The target is the phage gp6-like head-tail connector protein from Endozoicomonas montiporae: MQFLTLDQIKQQLRIELDNTDEDSYLELIGSAAESAVESYLNRSLYADEVPDDDSTGLVIKNHIQMAMLLIVTDFHENRCDTAEQTERTVPPLAERLLSAHRIINL

The starting binder is a nanobody, numbered sequentially along its chain rather than by an antibody scheme: QVQLVESGGGLVQAGGSLRLSCAASGRTSDIIVMGWFRQAPGKERDIVAAIDLKYDRTYYADSVKGRFTISRDNAKNTVYLQMNSLKPEDTAVYYCNAISLDRLSFRLTNSWGQGTQVTVSS

Predicted complex (target, then binder):
Amino acid sequence: MQFLTLDQIKQQLRIELDNTDEDSYLELIGSAAESAVESYLNRSLYADEVPDDDSTGLVIKNHIQMAMLLIVTDFHENRCDTAEQTERTVPPLAERLLSAHRIINL
Amino acid sequence: QVQLVESGGGLVQAGGSLRLSCAASGRTSDIIVMGWFRQAPGKERDIVAAIDLKYDRTYYADSVKGRFTISRDNAKNTVYLQMNSLKPEDTAVYYCNAISLDRLSFRLTNSWGQGTQVTVSS
Repeated sequence: MQFLTLDQIKQQLRIELDNTDEDSYLELIGSAAESAVESYLNRSLYADEVPDDDSTGLVIKNHIQMAMLLIVTDFHENRCDTAEQTERTVPPLAERLLSAHRIINL
Repeated sequence: QVQLVESGGGLVQAGGSLRLSCAASGRTSDIIVMGWFRQAPGKERDIVAAIDLKYDRTYYADSVKGRFTISRDNAKNTVYLQMNSLKPEDTAVYYCNAISLDRLSFRLTNSWGQGTQVTVSS
């Protein structure tokens, strides 16, 4: 994970911080949520500053991290349902937090 | 939609090796994560290994670290699980999993294969 921490994810999911039973899975779904957000925005995210050679980069903000955590919750709640190859909308609040920052290529 | 087909399961002696394959078809460009889960009789389905297709970051359950390796072949849309030093407790049905994102609609799809049996005899 580049932006989220395991502690942030455990707090979001209400998992005790010293419970390490799922750490590998939480790192996976955290990384997946980061990738999903960057793909939706069509921009690279940066922790501190955007490099001069990236004209569409974005410094991460707290509300973008909040959107990532909402997507992690969605992955965690839906991880084991073998009967569902269903499309589902990302939590609407997560999309609302991101939409103003999105770059759409034609 | 994404379809997943596993292969490579079977019966093996303890200490042996198997290589599982998962071939993805359909809208494979939407896939952001692929992985392997397993389910032993009477147990919940647990993660084994996964790979983030954007960054090639790999994740392993503690019980398989150092013994199992996840990899992919970009040209074939295929993910592999190399399983070495197999133990009887590795006996389970192994499932391929993919998480896909439609970037236009911001919709997620969670796809599973049919499973392949791995049996490790002592």

The site combines a helical face, running from target Ser24 to Tyr40, with a strand from Gln85 to Thr89. The nanobody's CDR1, CDR2 and some framework residues lie along the helical face, while CDR3 follows the strand and reaches target Phe75, Val90 and Leu98. All structures and binding outcomes here are computed predictions, not measurements.

The first variant is I32L+V33T+L101I. In CDR1, Ile32 only grazes target Ala32 and Ala36, and Val33 rests on target Leu28 and Ala32; in CDR3, Leu101 meets target Ala36. Predicted binding is greatly improved, and this becomes the parent. Leu32 now sits against target Ser35 and Ala36, Ile101 adds target Ser39, and Thr33 keeps valine's partners. A closer fit over these small helix residues is plausible, though the credit cannot be divided.

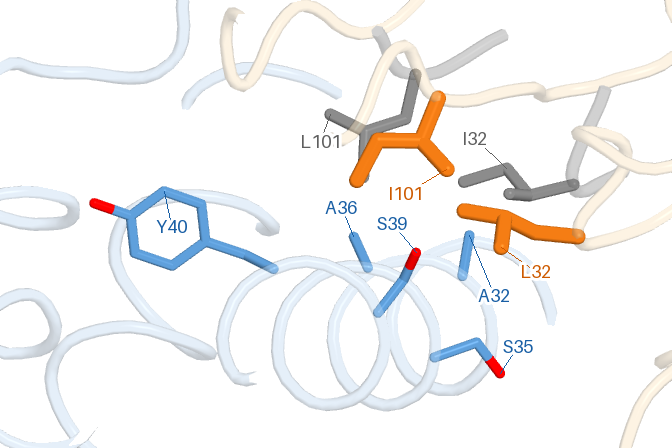
I32L and L101I beside target Ser35, Ala36 and Ser39, with old side chains gray, new ones orange and target residues blue. Dashes in these pictures mark polar contacts in a single prediction; the text goes by what most predictions agree on, which may be fewer bonds.

D52H+R107Q alters CDR2's Asp52, hydrogen-bonded to target Ser31, and CDR3's Arg107, which forms a salt bridge with target Glu87. The modelled interaction gets weaker. The histidine bonds to target Ser35 and the Ser31 backbone, while the glutamine still touches Glu87 but cannot pair with its charge, a loss that may outweigh the new bonds.

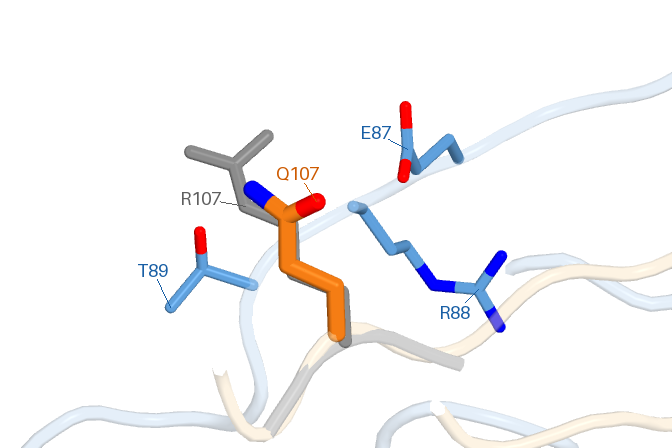
R107Q beside target Glu87, Arg88 and Thr89.

R103P replaces a CDR3 arginine that touches target Ser39, hydrogen-bonds to target Asn42 and bonds through its backbone to target Arg102. The predicted effect is positive, and the mutation is kept. Proline gives up Asn42 but retains the other contacts, so the benefit may come from its ring stiffening the loop in a suitable shape.

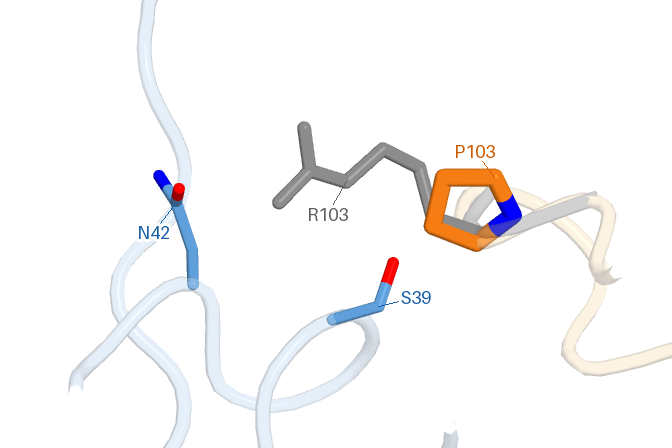
R103P near target Ser39 and Asn42.

In D52S+P103L+T109S, that proline changes along with Asp52, which lies against target Ser31, and CDR3's Thr109, which skims the target strand. Predicted binding is sharply reduced. Leu103 keeps proline's contacts, but both new serines hardly reach the target. Lost loop rigidity and a gap at binder position 52 could each contribute.

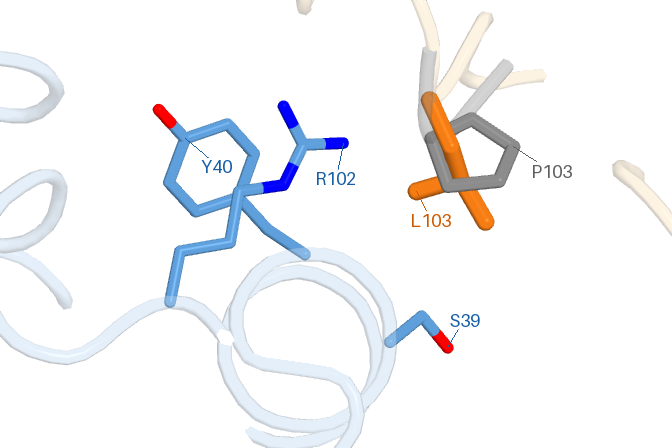
P103L with target Ser39, Tyr40 and Arg102.

Y55L+R107Q changes CDR2's Tyr55, which touches target Gln2 and hydrogen-bonds to target Glu38, and Arg107, which engages target Glu87 and Thr89. This variant is predicted to bind much more weakly. Leucine keeps only the Gln2 contact, and glutamine scarcely meets the strand. Removing polar links at two separate parts of the site probably explains the cost.

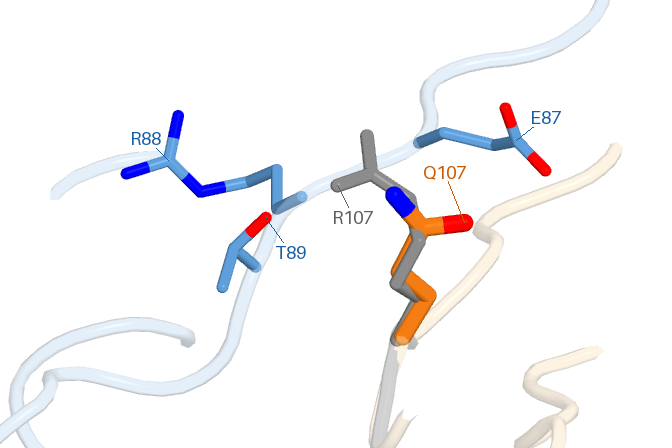
R107Q against the target strand at Glu87, Arg88 and Thr89.

Y59S acts alone on a CDR2 tyrosine that lies over target Glu27 and Ser31, hydrogen-bonding to Ser31 and the backbone of target Met1. The predicted effect is strongly negative. Serine retains only Glu27. It still has a hydroxyl, but apparently cannot place it far enough out or cover the helix as the ring does.

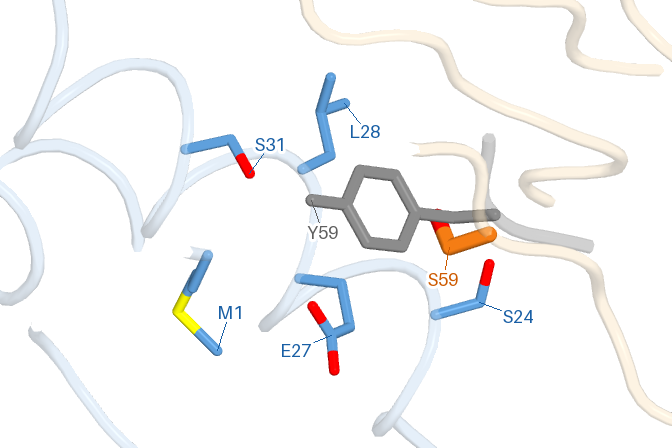
Y59S among target Met1, Glu27 and Ser31.

R57K+L104G involves CDR2's Arg57, which contacts target Gln2 and bonds to the target Met1 backbone, and CDR3's Leu104, which just brushes target Arg102. The modelled interaction gets stronger, and both mutations join the parent. Neither new residue makes much contact, although binder Leu108 now reaches target Ala36. The contacts do not readily explain the gain; glycine might ease the turn after Pro103.

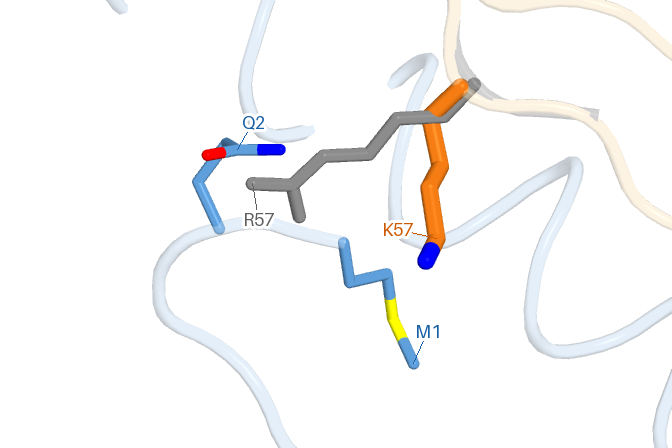
R57K next to target Met1 and Gln2.

Next comes T33F+F106Y+N110L. Thr33 rests on target Leu28 and Ala32. In CDR3, Phe106 fills a pocket of target Ala36, Tyr40, Ile71, Val90, Glu95 and Leu98, and Asn110 pairs backbone to backbone with target Thr86. Predicted binding falls steeply. Phe33 adds target Ser31 and Leu110 adds target Phe75, but Tyr106 keeps only Tyr40 and Val90 of the pocket and meets target Arg102. Its hydroxyl may suit this largely nonpolar recess poorly, though the other mutations could also matter.

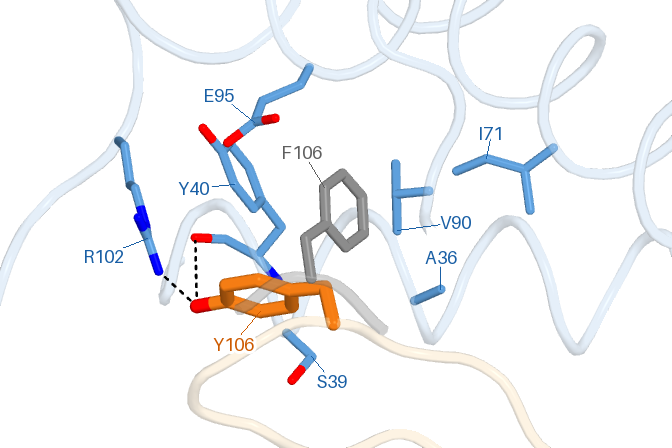
F106Y with target Tyr40, Ile71, Val90 and Arg102.

Y59K returns to the tyrosine that spans target Met1, Glu27 and Ser31. The modelled interaction becomes far weaker. Lysine makes a salt bridge with Glu27 but loses the other partners. As with serine, the likely problem is the missing ring and its hydrogen bonds, for which a surface charge pair seems poor compensation.

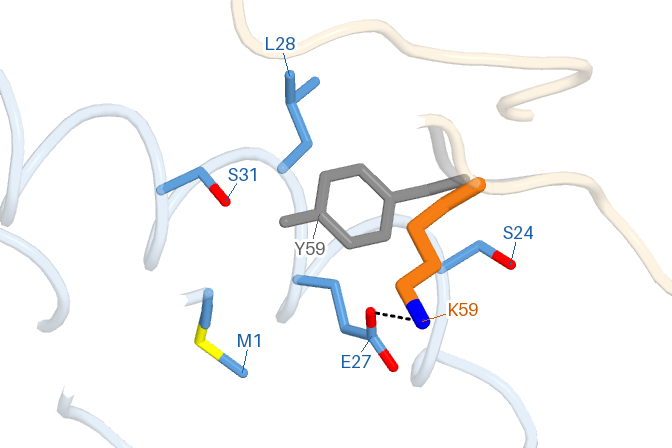
Y59K near target Met1, Glu27 and Ser31.

I101V+F106Y changes Ile101, which covers target Ala36 and Ser39, and the pocket residue Phe106. Predicted binding is greatly reduced. The pose shifts, valine loses Ser39, and tyrosine again lacks much of the pocket, this time hydrogen-bonding to target Arg102. That repetition suggests the pocket prefers phenylalanine, although F106Y is not tested alone.

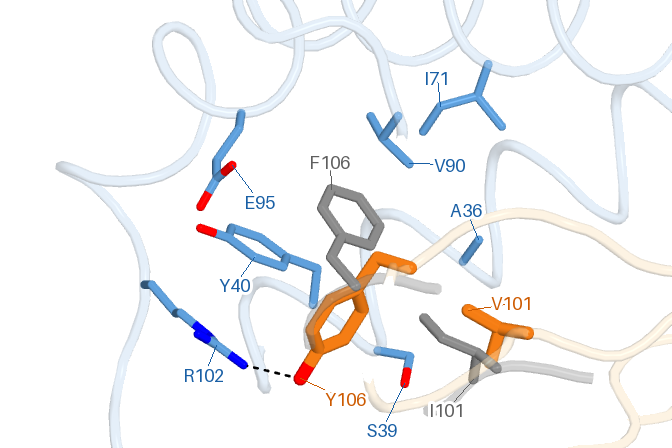
F106Y and I101V around target Ala36, Ser39, Tyr40 and Arg102.

L32E+N97D+L108S alters Leu32, on target Ser35 and Ala36; CDR3's Asn97, at the fringe of target Leu28; and Leu108, which sits against target Ala36, Phe75 and Val90 and pairs with the target Arg88 backbone. The predicted effect is severely negative. The nanobody cannot be placed reliably, so there are no new contacts to read. Trading two interface leucines for polar residues while adding negative charge plausibly undermines the hydrophobic contact.

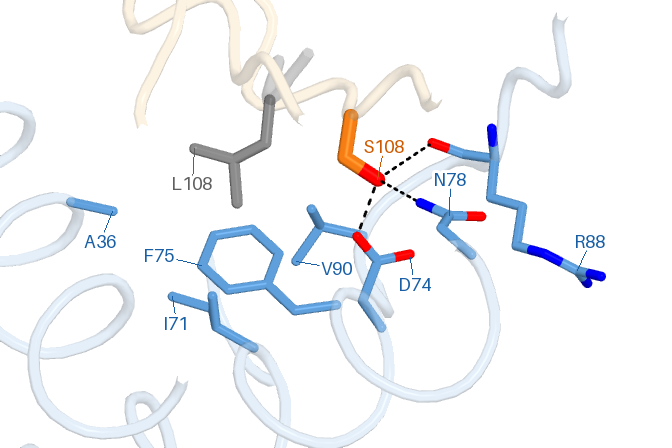
L108S with target Ala36, Phe75 and Val90.

L108H+N110Y changes the same Leu108 together with Asn110, the backbone partner of target Thr86. The variant is expected to bind far more weakly. Both backbone pairings survive, histidine bonds to target Asp74, and tyrosine gains target Phe75 and Asn78. These additions do not explain the decline; burying a polar imidazole in place of leucine may cost more than they return.

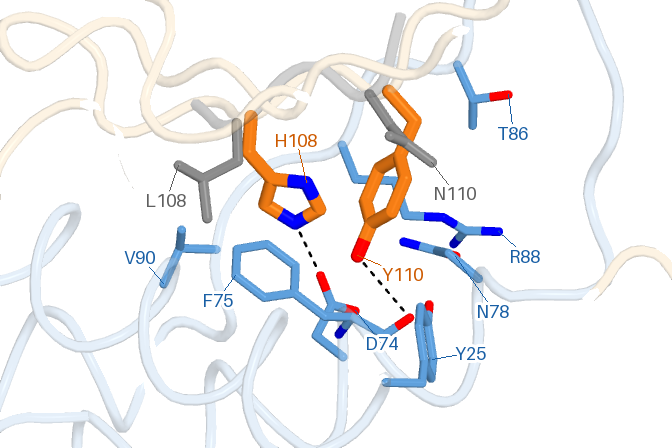
L108H and N110Y near target Asp74, Phe75, Asn78 and Thr86.

T33V+N110D restores the starting valine where Thr33 meets target Leu28 and Ala32, and puts a charge on the residue paired with target Thr86. Predicted binding drops a long way. Asp110 gains a salt bridge to target Arg88, but Val33 makes only glancing contact, and framework Phe37 loses target Tyr25 and Leu28. Looser seating on the helix may be responsible.

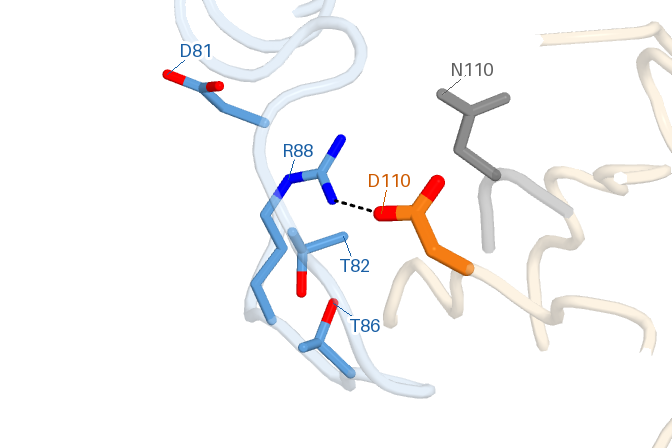
N110D beside target Thr86 and Arg88.

K54Y+N110L replaces CDR2's Lys54, salt-bridged to target Glu38, and again Asn110 opposite target Thr86. The modelled interaction weakens greatly. Tyrosine lies against target Ser35 and Glu38 without the charge pair, while leucine keeps the backbone bond and adds target Phe75. The lost bridge is a reasonable suspect, but N110L may share the blame.

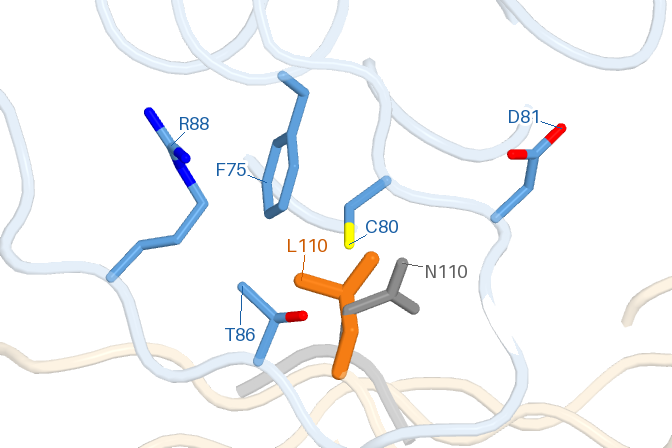
N110L with target Phe75, Thr86 and Arg88.

D52E+I99L lengthens Asp52, on target Ser31, and reshapes CDR3's Ile99, which touches target Ala32 and Phe75. The predicted effect is negative. Glutamate reaches target Ala32 and Ser35, but leucine keeps only Phe75, and binder Thr33 loses its hold on the helix. Even these conservative changes seem to disturb how neighbouring side chains fit together.

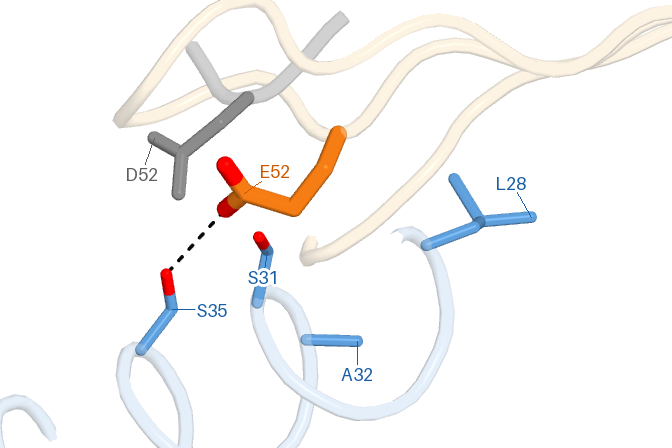
D52E facing target Ser31, Ala32 and Ser35.

T33K changes only the threonine over target Leu28 and Ala32. Predicted binding is much reduced. Lysine keeps both partners and adds target Ser31, but binder Arg45, Asp52 and Ile101 each lose a contact. A long, charged side chain probably fits badly on this close, nonpolar patch.

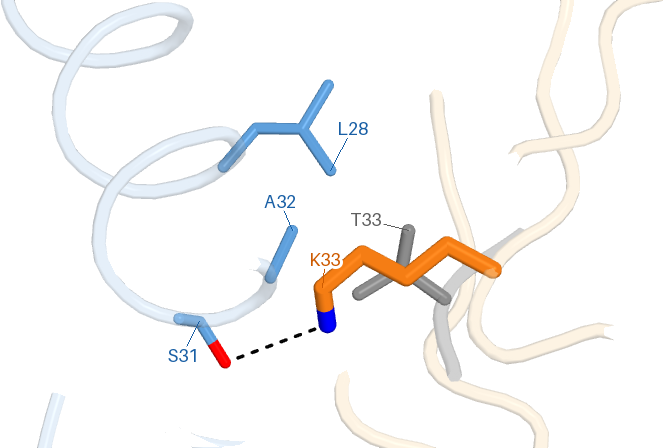
T33K over target Leu28, Ser31 and Ala32.

L32F+I101R+N110G alters Leu32 and Ile101, which together cover target Ser35, Ala36 and Ser39, and Asn110 on the target strand. The predicted effect is heavily negative. No dependable bound arrangement emerges. Bulkier residues might crowd the helix, and glycine might loosen the strand pairing, but both ideas are conjecture.

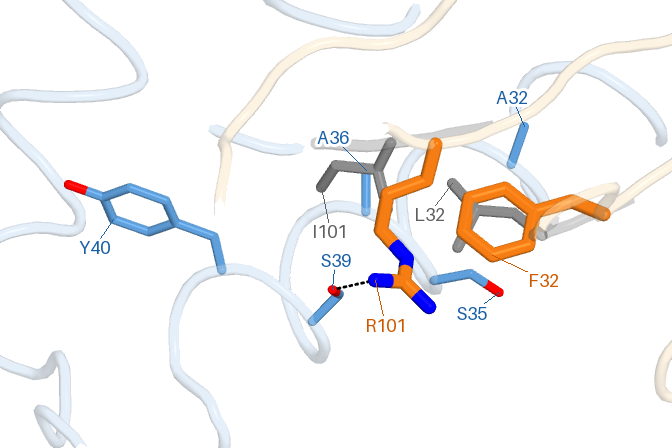
L32F and I101R by target Ser35, Ala36 and Ser39.

L32I puts the original isoleucine back where leucine contacts target Ser35 and Ala36. This variant is predicted to bind more weakly. Isoleucine keeps those partners and adds target Ala32, yet binder Ile99, Phe106 and Leu108 each lose a nonpolar contact. The single reversion supports a contribution from leucine itself, perhaps through letting CDR3 settle more closely.

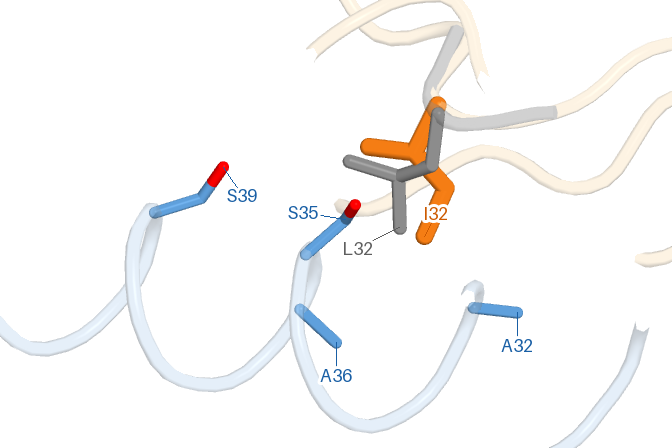
L32I alongside target Ala32, Ser35 and Ala36.

The best design overall carries I32L+V33T+R57K+L101I+R103P+L104G, has a confidently modelled interface, and is predicted to bind far more tightly than the start: QVQLVESGGGLVQAGGSLRLSCAASGRTSDILTMGWFRQAPGKERDIVAAIDLKYDKTYYADSVKGRFTISRDNAKNTVYLQMNSLKPEDTAVYYCNAISIDPGSFRLTNSWGQGTQVTVSS

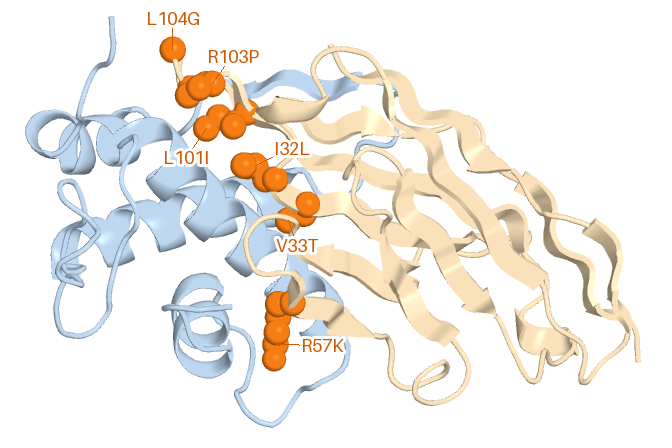
The final complex, with the target pale blue, the binder pale orange and side chains that differ from the start as orange spheres.

Against this target, the predictions favor closely fitted, moderately sized side chains along the helix: leucine at binder position 32, threonine at 33, and isoleucine at 99 and 101. They also favor nonpolar CDR3 anchors, with Phe106 in the pocket by target Tyr40 and Ile71, and Leu108 against target Phe75 and Val90. Proline is preferred at binder position 103, while Lys57 and Gly104 are supported only as a pair.

Around that core, the favored binder keeps Tyr59 over target Glu27 and Ser31, Asp52 beside target Ser31, Lys54 and Tyr55 on target Glu38, Arg107 on target Glu87, and Asn110 along the strand. Single mutations support the choices at binder positions 32, 33, 59 and 103; the rest are inferred from combinations. The predictions argue against adding charge or bulk on the small helix residues, making the anchors polar, or giving up the existing salt bridges, even when the substitution offers a new hydrogen bond or charge pair.